# Substitutions in an antibody against a Streptosporangium carneum thioesterase

The surface that the antibody covered on this thioesterase from Streptosporangium carneum centred on a helical stretch, where acidic side chains lay among leucines, histidines and an arginine. A strand and several loops bordered it.

Target sequence: MSDTRRHVFLRAVRFADVDSQGHVNNVRFFDYLEDARLEMFHLDLHREGETPFSGLVVARHEIDYRRPLTFRADPVRVESWVTEIKPVKFTLGYEIRDDETTFVRARSVLVAYNVERATPRRLEQHELDYLGRFLIAA

Starting antibody Fv, heavy and light variable domains: VH: EVKLQESGPGLVAPSQSLSITCTVSGFSLTSYGVNWVRQPPGKGLEWLGMIYRNGKTYYNSALKSRLSISKDNSKSQVFLKMNSLQTDDTARYYCARDLGRSTYKDTDYWGQGTSVTVSS VL: DIELTQSPASLAVSLGQRATISCRASKSDLFYWPLLLFWYQQKPGQPPKLLIYLRRNRASGVPDRFWGSGSGTDFTLNIHPVEEEDAATYYCQHEYKGRKTFGAGTKLEIK

A model of the two together, with the target as the first chain:
């Protein structure tokens, strides 16, 4: 049984992701992380009829390339969770993996913005409640 | 088997109202949202609006004042109502099931559409 | 509202070659609200069907010769190698704040 506090995004490995050395190019992994965030904070909430997060900006990425990922027919999992919540920002942890191998570990700091004013804003209660579903204390 | 089928009036006089029913089977309206999309003859697709699984609705902002979308979960029906029709509302009207909660190995499903002609 | 501009309006491609279709979004404030971008195929006389969701991910049953790329406001759909059954009109579509908009479409012909 997987950790129910992790969001799981199944991501196909595309031939276009692979470089001349036969591995997914390191920069392409940020696309995997971005796609996972788009599903977690926007599409999943839209499909529920809930308010998606508004005005999220990535302030920092940290990424460890643990094992090369080669082209394959089976998808990888992008597993995401929340490690820390502050008044105007939060931190995500990620793993890109299958059942046997962790290919990438990563972290991102996301800052909430007021879109109209282009300034940092406090996270709203419904956003805090949603983040809490995925919170794994470090 | 997932199916959607539109049923509408075919011909509508200008300034009148349009009502179309989308009857679905093979899935639950409590699990998936449904979109309404139209396509005028020889032209592209225009999104009209949708109803999410929780009943919340969103509309094309240019058409919002004329549109109403509702559903009856127990009858597996989604309803589109559009007021004040004009000849440029002539189109094929589709309902379409949105993606589910897990997107991997999922796809959308569309009805065949129903043709609506607005003629004076 | 966000407008989508597709280019070209039509193209003709030989069997086995690559087709590239572009979609550009009009809004510059997408930095704060990410654009959810989708691609659809509509064959003559048929309803549309989903090809690509969330910019780059293939829907169920879509062959791997279809692939999406791009970010920000500029996106592409690629088809390689092009096959006879690919003759269709292709639409990009975005979702923004719960609302959706289609591009005008790009017609692909096999020459």

All structures and binding outcomes here were inferred by computation, not observed in experiments. A script chose the substitutions, and each candidate was compared with the baseline, the best design up to that point. Numbering runs sequentially along each chain, without an antibody scheme. Antibody residues are marked heavy or light, and unmarked residues belong to the target.

## Heavy tyrosine 52 to phenylalanine, heavy lysine 105 to glutamate

This candidate ranked about level with the starting design, which remained the baseline. Without its hydroxyl, the ring at heavy 52 in CDR-H2 still lay against His46 and Gly49 but left Arg47. Heavy 105 in CDR-H3 made no lasting contact with either charge.

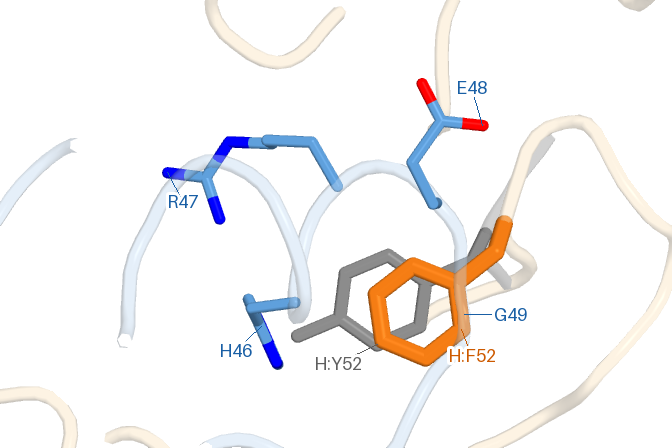
Heavy tyrosine 52 to phenylalanine is shown near His46, Arg47 and Gly49, with the old side chain gray, the new orange and the target's residues blue. These views use one predicted model apiece and draw its polar contacts as dashes; only those that persist from model to model count as bonds in the text.

## Light phenylalanine 31 to glutamate, light glycine 98 to leucine

The pair ranked better and became the baseline. In CDR-L3, where glycine had only grazed His46, light Leu98 rested against His46, Glu50 and Pro52. In CDR-L1, light Glu31 gave up the ring's contact with Val57. The leucine's added surface plausibly helped, though neither substitution was tested alone.

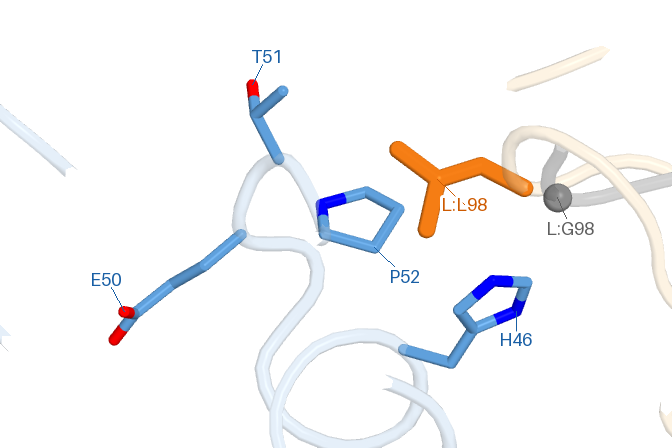
Light glycine 98 to leucine is shown with His46, Glu50 and Pro52.

## Light arginine 55 to aspartate, light lysine 97 to arginine

The result ranked far worse, and the antibody could not be placed reliably. Light Arg55 in CDR-L2 had paired with Glu34 and touched Leu38, so aspartate probably set acid against acid. Light Lys97 in CDR-L3 had merely brushed His46.

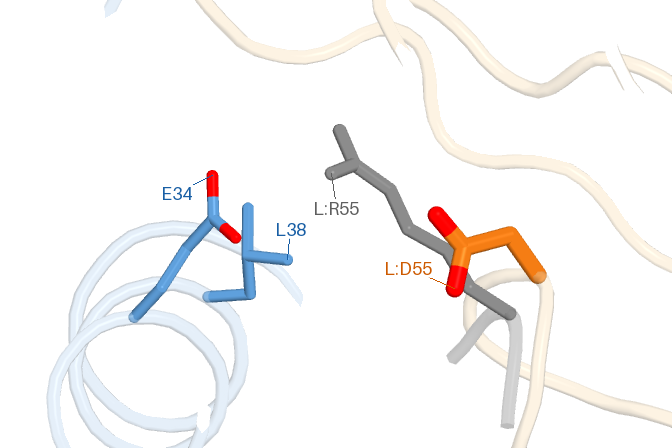
Light arginine 55 to aspartate is shown with Glu34 and Leu38.

## Heavy threonine 103 to tyrosine, light arginine 56 to asparagine

These substitutions ranked far worse. Light Arg56 in CDR-L2 had formed salt bridges with Glu34 and Asp35, despite the nearby positive charges of Arg11 and Arg14. Asparagine offered only a backbone hydrogen bond to Arg14. In CDR-H3, heavy Tyr103 traded a hydrogen bond to Glu39 for contact with Leu43 and Arg47.

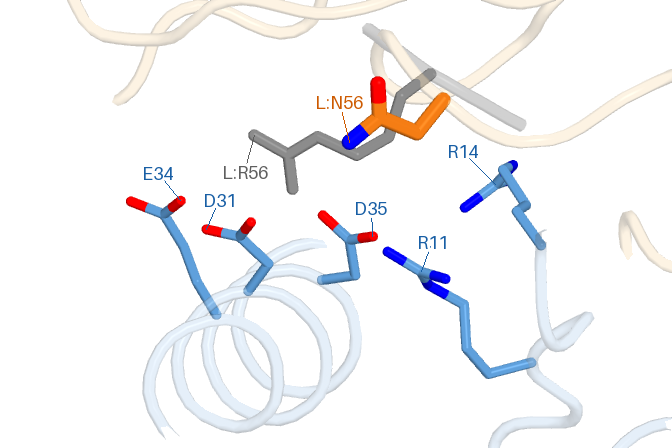
Light arginine 56 to asparagine appears with Arg14, Glu34 and Asp35.

## Light arginine 56 to lysine, light asparagine 57 to aspartate

This CDR-L2 pair ranked far worse and gave no dependable binding geometry. Lysine kept the charge but lacked arginine's broad hydrogen-bonding group. Light Asn57 had skimmed Phe9, Arg11 and Asp35, so an acid there may have been repelled by Asp35.

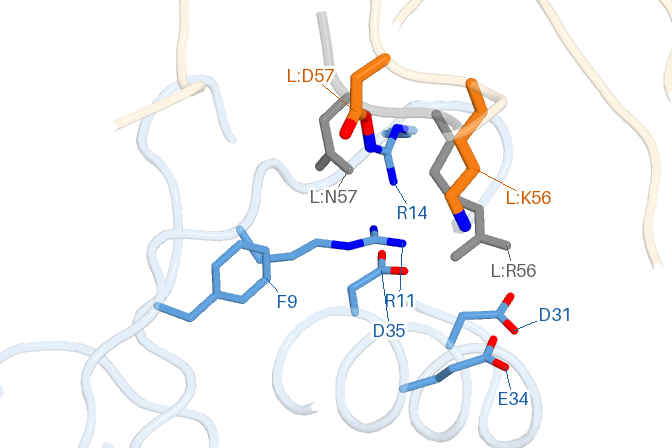
Light arginine 56 to lysine and asparagine 57 to aspartate appear with Arg11, Glu34 and Asp35.

## Heavy threonine 103 to histidine, light arginine 56 to aspartate

The candidate ranked worse. Light Asp56 lost both salt bridges and bonded to Arg14 through its backbone, while heavy His103 touched Glu39 without the former hydrogen bond. Light Arg55 picked up a bridge to Asp35, perhaps softening the loss.

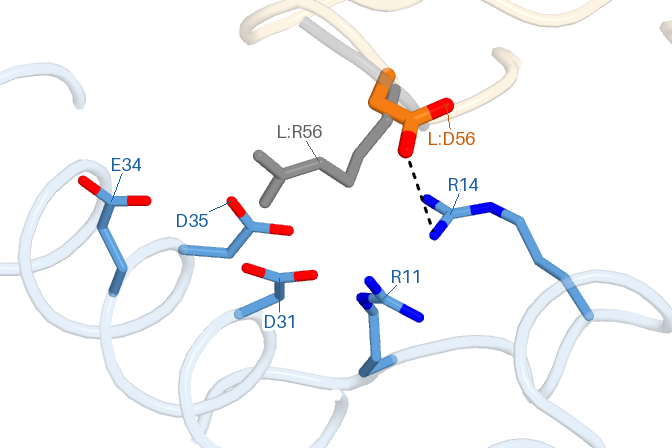
Light arginine 56 to aspartate appears with Arg14, Glu34 and Asp35.

## Heavy tyrosine 104 to isoleucine, light leucine 36 to isoleucine

Together, the isoleucines ranked worse. Light Leu36 in CDR-L1 had reached Leu38, His42 and His46, whereas isoleucine, branching nearer the backbone, kept only His42. Heavy Tyr104 in CDR-H3 had lain against Leu10 and Pro75, but its replacement scarcely reached Leu10.

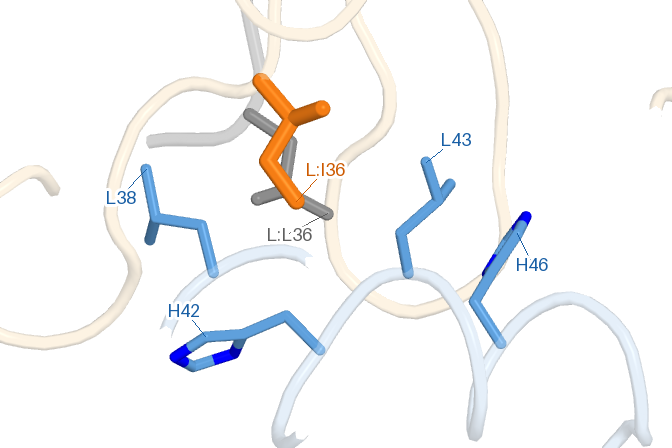
Light leucine 36 to isoleucine is shown with Leu38, His42 and His46.

## Heavy arginine 101 to lysine, heavy tyrosine 104 to glutamate

This CDR-H3 pair ranked far better and was carried into the baseline. Heavy Arg101 had bridged to Glu48 but sat near the like charge of Arg133. Lysine instead paired with Asp44 and lay along Arg47, and the backbone of heavy Gly100 gained a hydrogen bond to Arg47. Heavy Glu104 gave up Leu10 and Pro75 and found no stable partner. A better placed positive charge may explain the gain, but the two effects were not separated.

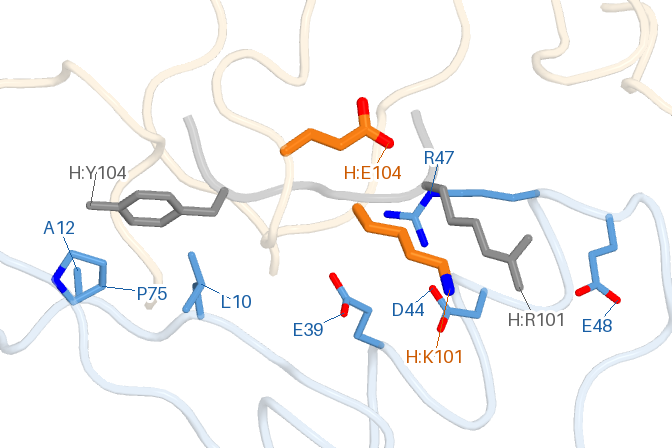
Heavy arginine 101 to lysine and tyrosine 104 to glutamate appear with Leu10, Asp44, Arg47 and Glu48.

## Light arginine 56 to tyrosine, light leucine 98 to tyrosine

Against the new baseline, the tyrosines ranked worse. Light Tyr56 touched Arg11, Arg14, Asp31 and Asp35 but could form no salt bridges, suggesting that packing did not replace charge. Light Tyr98 kept His46 and exchanged Gly49 for Pro52.

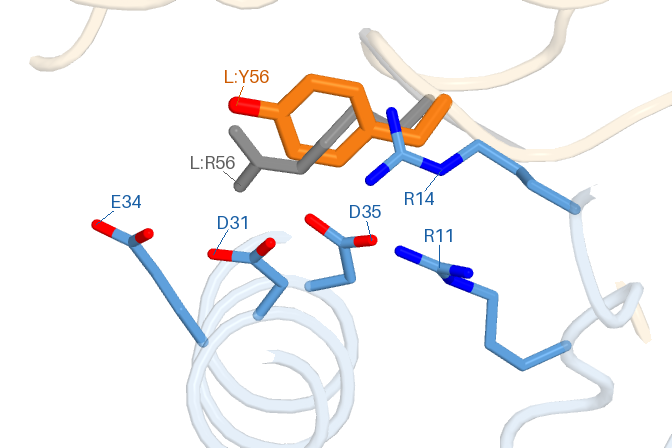
Light arginine 56 to tyrosine is shown with Arg11, Arg14 and Asp35.

## Light tyrosine 53 to glycine, light arginine 56 to tyrosine

This combination ranked far worse, with no trustworthy placement on the target. Light Tyr53, a framework residue, had contacted Phe9 and Leu43 and hydrogen-bonded to Glu39 and Arg47. Removing that side chain probably compounded the loss of light Arg56.

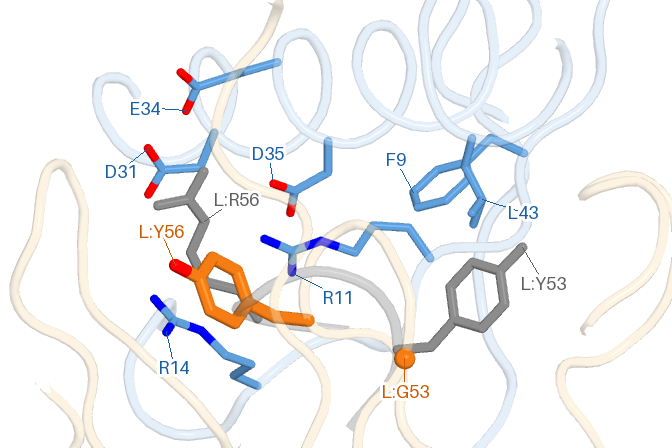
Light tyrosine 53 to glycine and arginine 56 to tyrosine are laid onto the earlier pose near Phe9, Asp35 and Leu43.

## Light glutamate 31 to glutamine, light tyrosine 32 to alanine

The ranking hardly moved, and the baseline stayed. Light Ala32 in CDR-L1 preserved both the contact with Val115 and the backbone-to-backbone hydrogen bond with Gly55, which apparently needed no ring. Light Gln31 settled against Val115, which glutamate had only grazed.

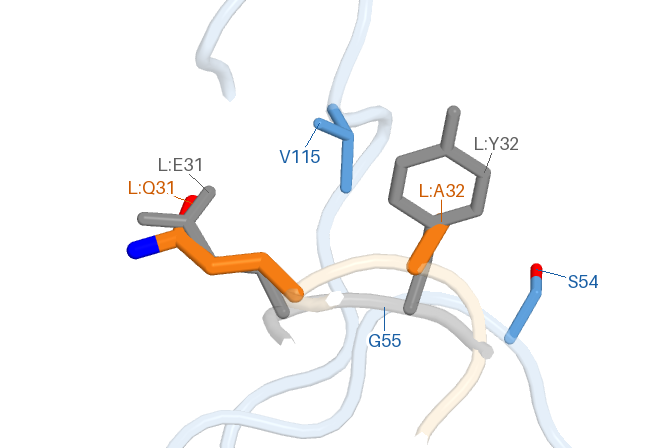
Light glutamate 31 to glutamine and tyrosine 32 to alanine appear with Gly55 and Val115.

## Heavy lysine 56 to phenylalanine, light glutamate 31 to tyrosine

The aromatic pair ranked far worse. Heavy Lys56 in CDR-H2 had bridged to Glu50 and hydrogen-bonded to the Gly49 backbone, and phenylalanine could do neither. Light Tyr31 gained contact with Val57, while light Tyr53 lost its bond to Glu39.

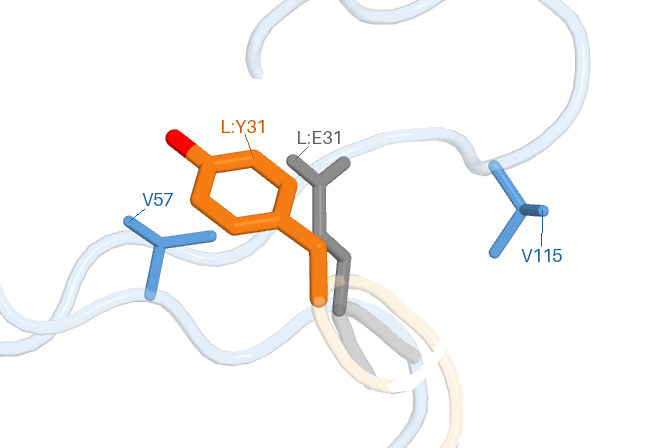
Light glutamate 31 to tyrosine is shown with Val57 and Val115.

## Heavy lysine 56 to tyrosine, light lysine 97 to asparagine

This candidate also ranked far worse, and the antibody shifted on the target. Heavy Tyr56 held no lasting contact, while light 97 exchanged a faint touch on His46 for one on Glu116. Losing the lysine's links to Gly49 and Glu50 was again a plausible cause.

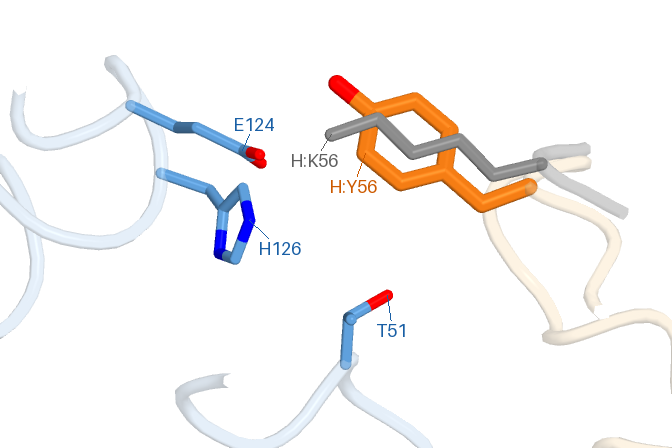
Heavy lysine 56 to tyrosine appears near Thr51, Glu124 and His126, with the old binder laid onto the new pose.

## Light proline 34 to aspartate, light arginine 56 to asparagine

With these substitutions the design ranked far worse. Light Pro34 in CDR-L1 had rested on Leu38 and His42, whereas aspartate brought a negative charge close to the target's Glu34. Light Asn56 contacted Arg14 but lost the salt bridges, and light Tyr32 lost its backbone bond with Gly55.

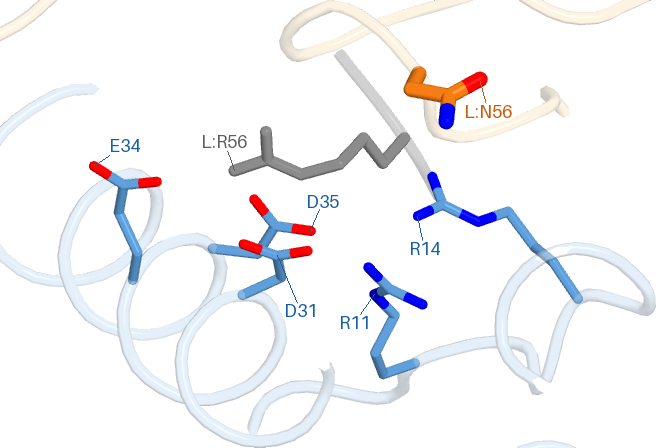
Light arginine 56 to asparagine is shown with Arg14, Glu34 and Asp35.

## Heavy leucine 99 to phenylalanine, light leucine 54 to glycine

The pair ranked far worse. Light Leu54 in CDR-L2 had covered Leu38, Glu39 and Leu43, a patch that glycine hardly reached. Heavy Phe99 in CDR-H3 kept its backbone bond to Arg47 and added packing against His46 and Arg47, so the missing light-chain leucine seemed the likelier cause.

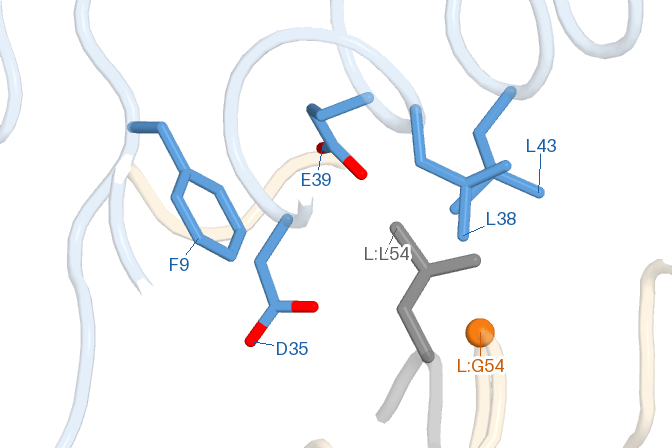
Light leucine 54 to glycine appears with Leu38, Glu39 and Leu43.

## Heavy tyrosine 52 to aspartate, heavy serine 102 to alanine

The candidate ranked far worse and yielded no reliable complex. Heavy Ser102 in CDR-H3 had touched Phe9 and hydrogen-bonded to Glu39 and the Leu10 backbone. Alanine removed its hydroxyl, and aspartate removed the ring that had met His46 and Gly49. Either loss could have been responsible.

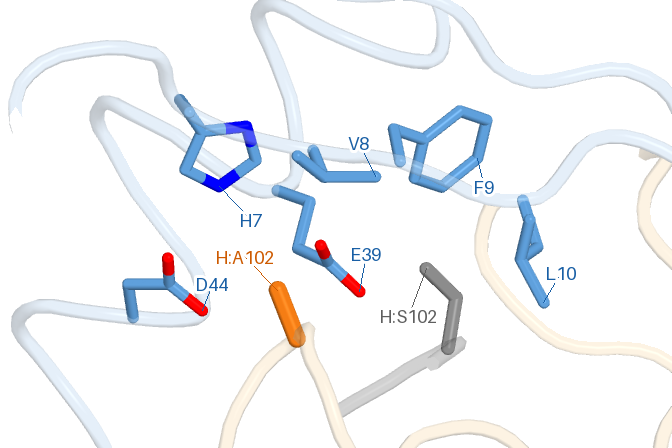
Heavy serine 102 to alanine is laid onto the earlier pose near Phe9, Leu10 and Glu39.

## Heavy threonine 103 to glutamate, light leucine 36 to asparagine

These substitutions ranked far worse. Heavy Glu103 stayed against Val8 and added a backbone hydrogen bond to it. Light Asn36 kept His42 but lost Leu38 and Leu43, suggesting that a polar amide suited those hydrophobic residues poorly.

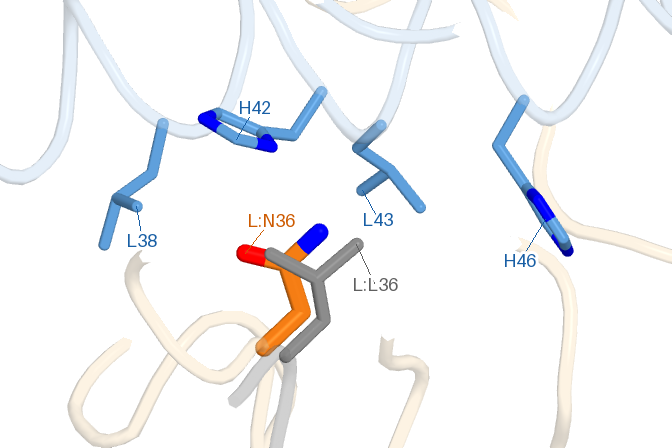
Light leucine 36 to asparagine is shown with Leu38, His42 and Leu43.

## The final design and what the target favored

The best design combined light phenylalanine 31 to glutamate, light glycine 98 to leucine, heavy arginine 101 to lysine and heavy tyrosine 104 to glutamate. It ranked far better than the start, and its interface was predicted with confidence.

Final sequence: VH: EVKLQESGPGLVAPSQSLSITCTVSGFSLTSYGVNWVRQPPGKGLEWLGMIYRNGKTYYNSALKSRLSISKDNSKSQVFLKMNSLQTDDTARYYCARDLGKSTEKDTDYWGQGTSVTVSS VL: DIELTQSPASLAVSLGQRATISCRASKSDLEYWPLLLFWYQQKPGQPPKLLIYLRRNRASGVPDRFWGSGSGTDFTLNIHPVEEEDAATYYCQHEYKLRKTFGAGTKLEIK

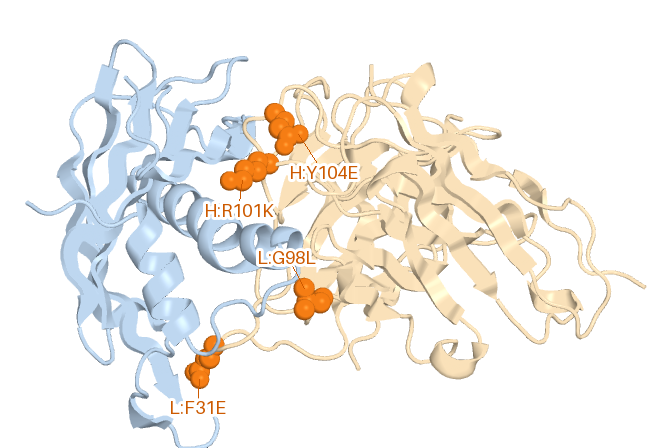
The final complex is shown with the target pale blue, the antibody pale orange and the substituted side chains as orange spheres.

Because substitutions came in pairs, preferences at single positions remained inferences. The predictions favored positive side chains facing the target's acids: light Arg56 at Glu34 and Asp35, with light Arg55 alongside, heavy Lys101 at Asp44, and heavy Lys56 at Glu50. They favored nonpolar cover for Leu38, His42 and Leu43 from light Pro34, Leu36 and Leu54, and for His46 from light Leu98 and a ring at heavy 52. Around Glu39, they favored the hydroxyl-bearing light Tyr53 and heavy Ser102.

The ring at light 32 appeared dispensable, as did the one at heavy 104 when heavy Lys101 was present. The changes to avoid, by these predictions, were replacing light Arg56 or heavy Lys56, placing acids near the target's Glu34 and Asp35, and making the side chains over the helix's leucines smaller or more polar.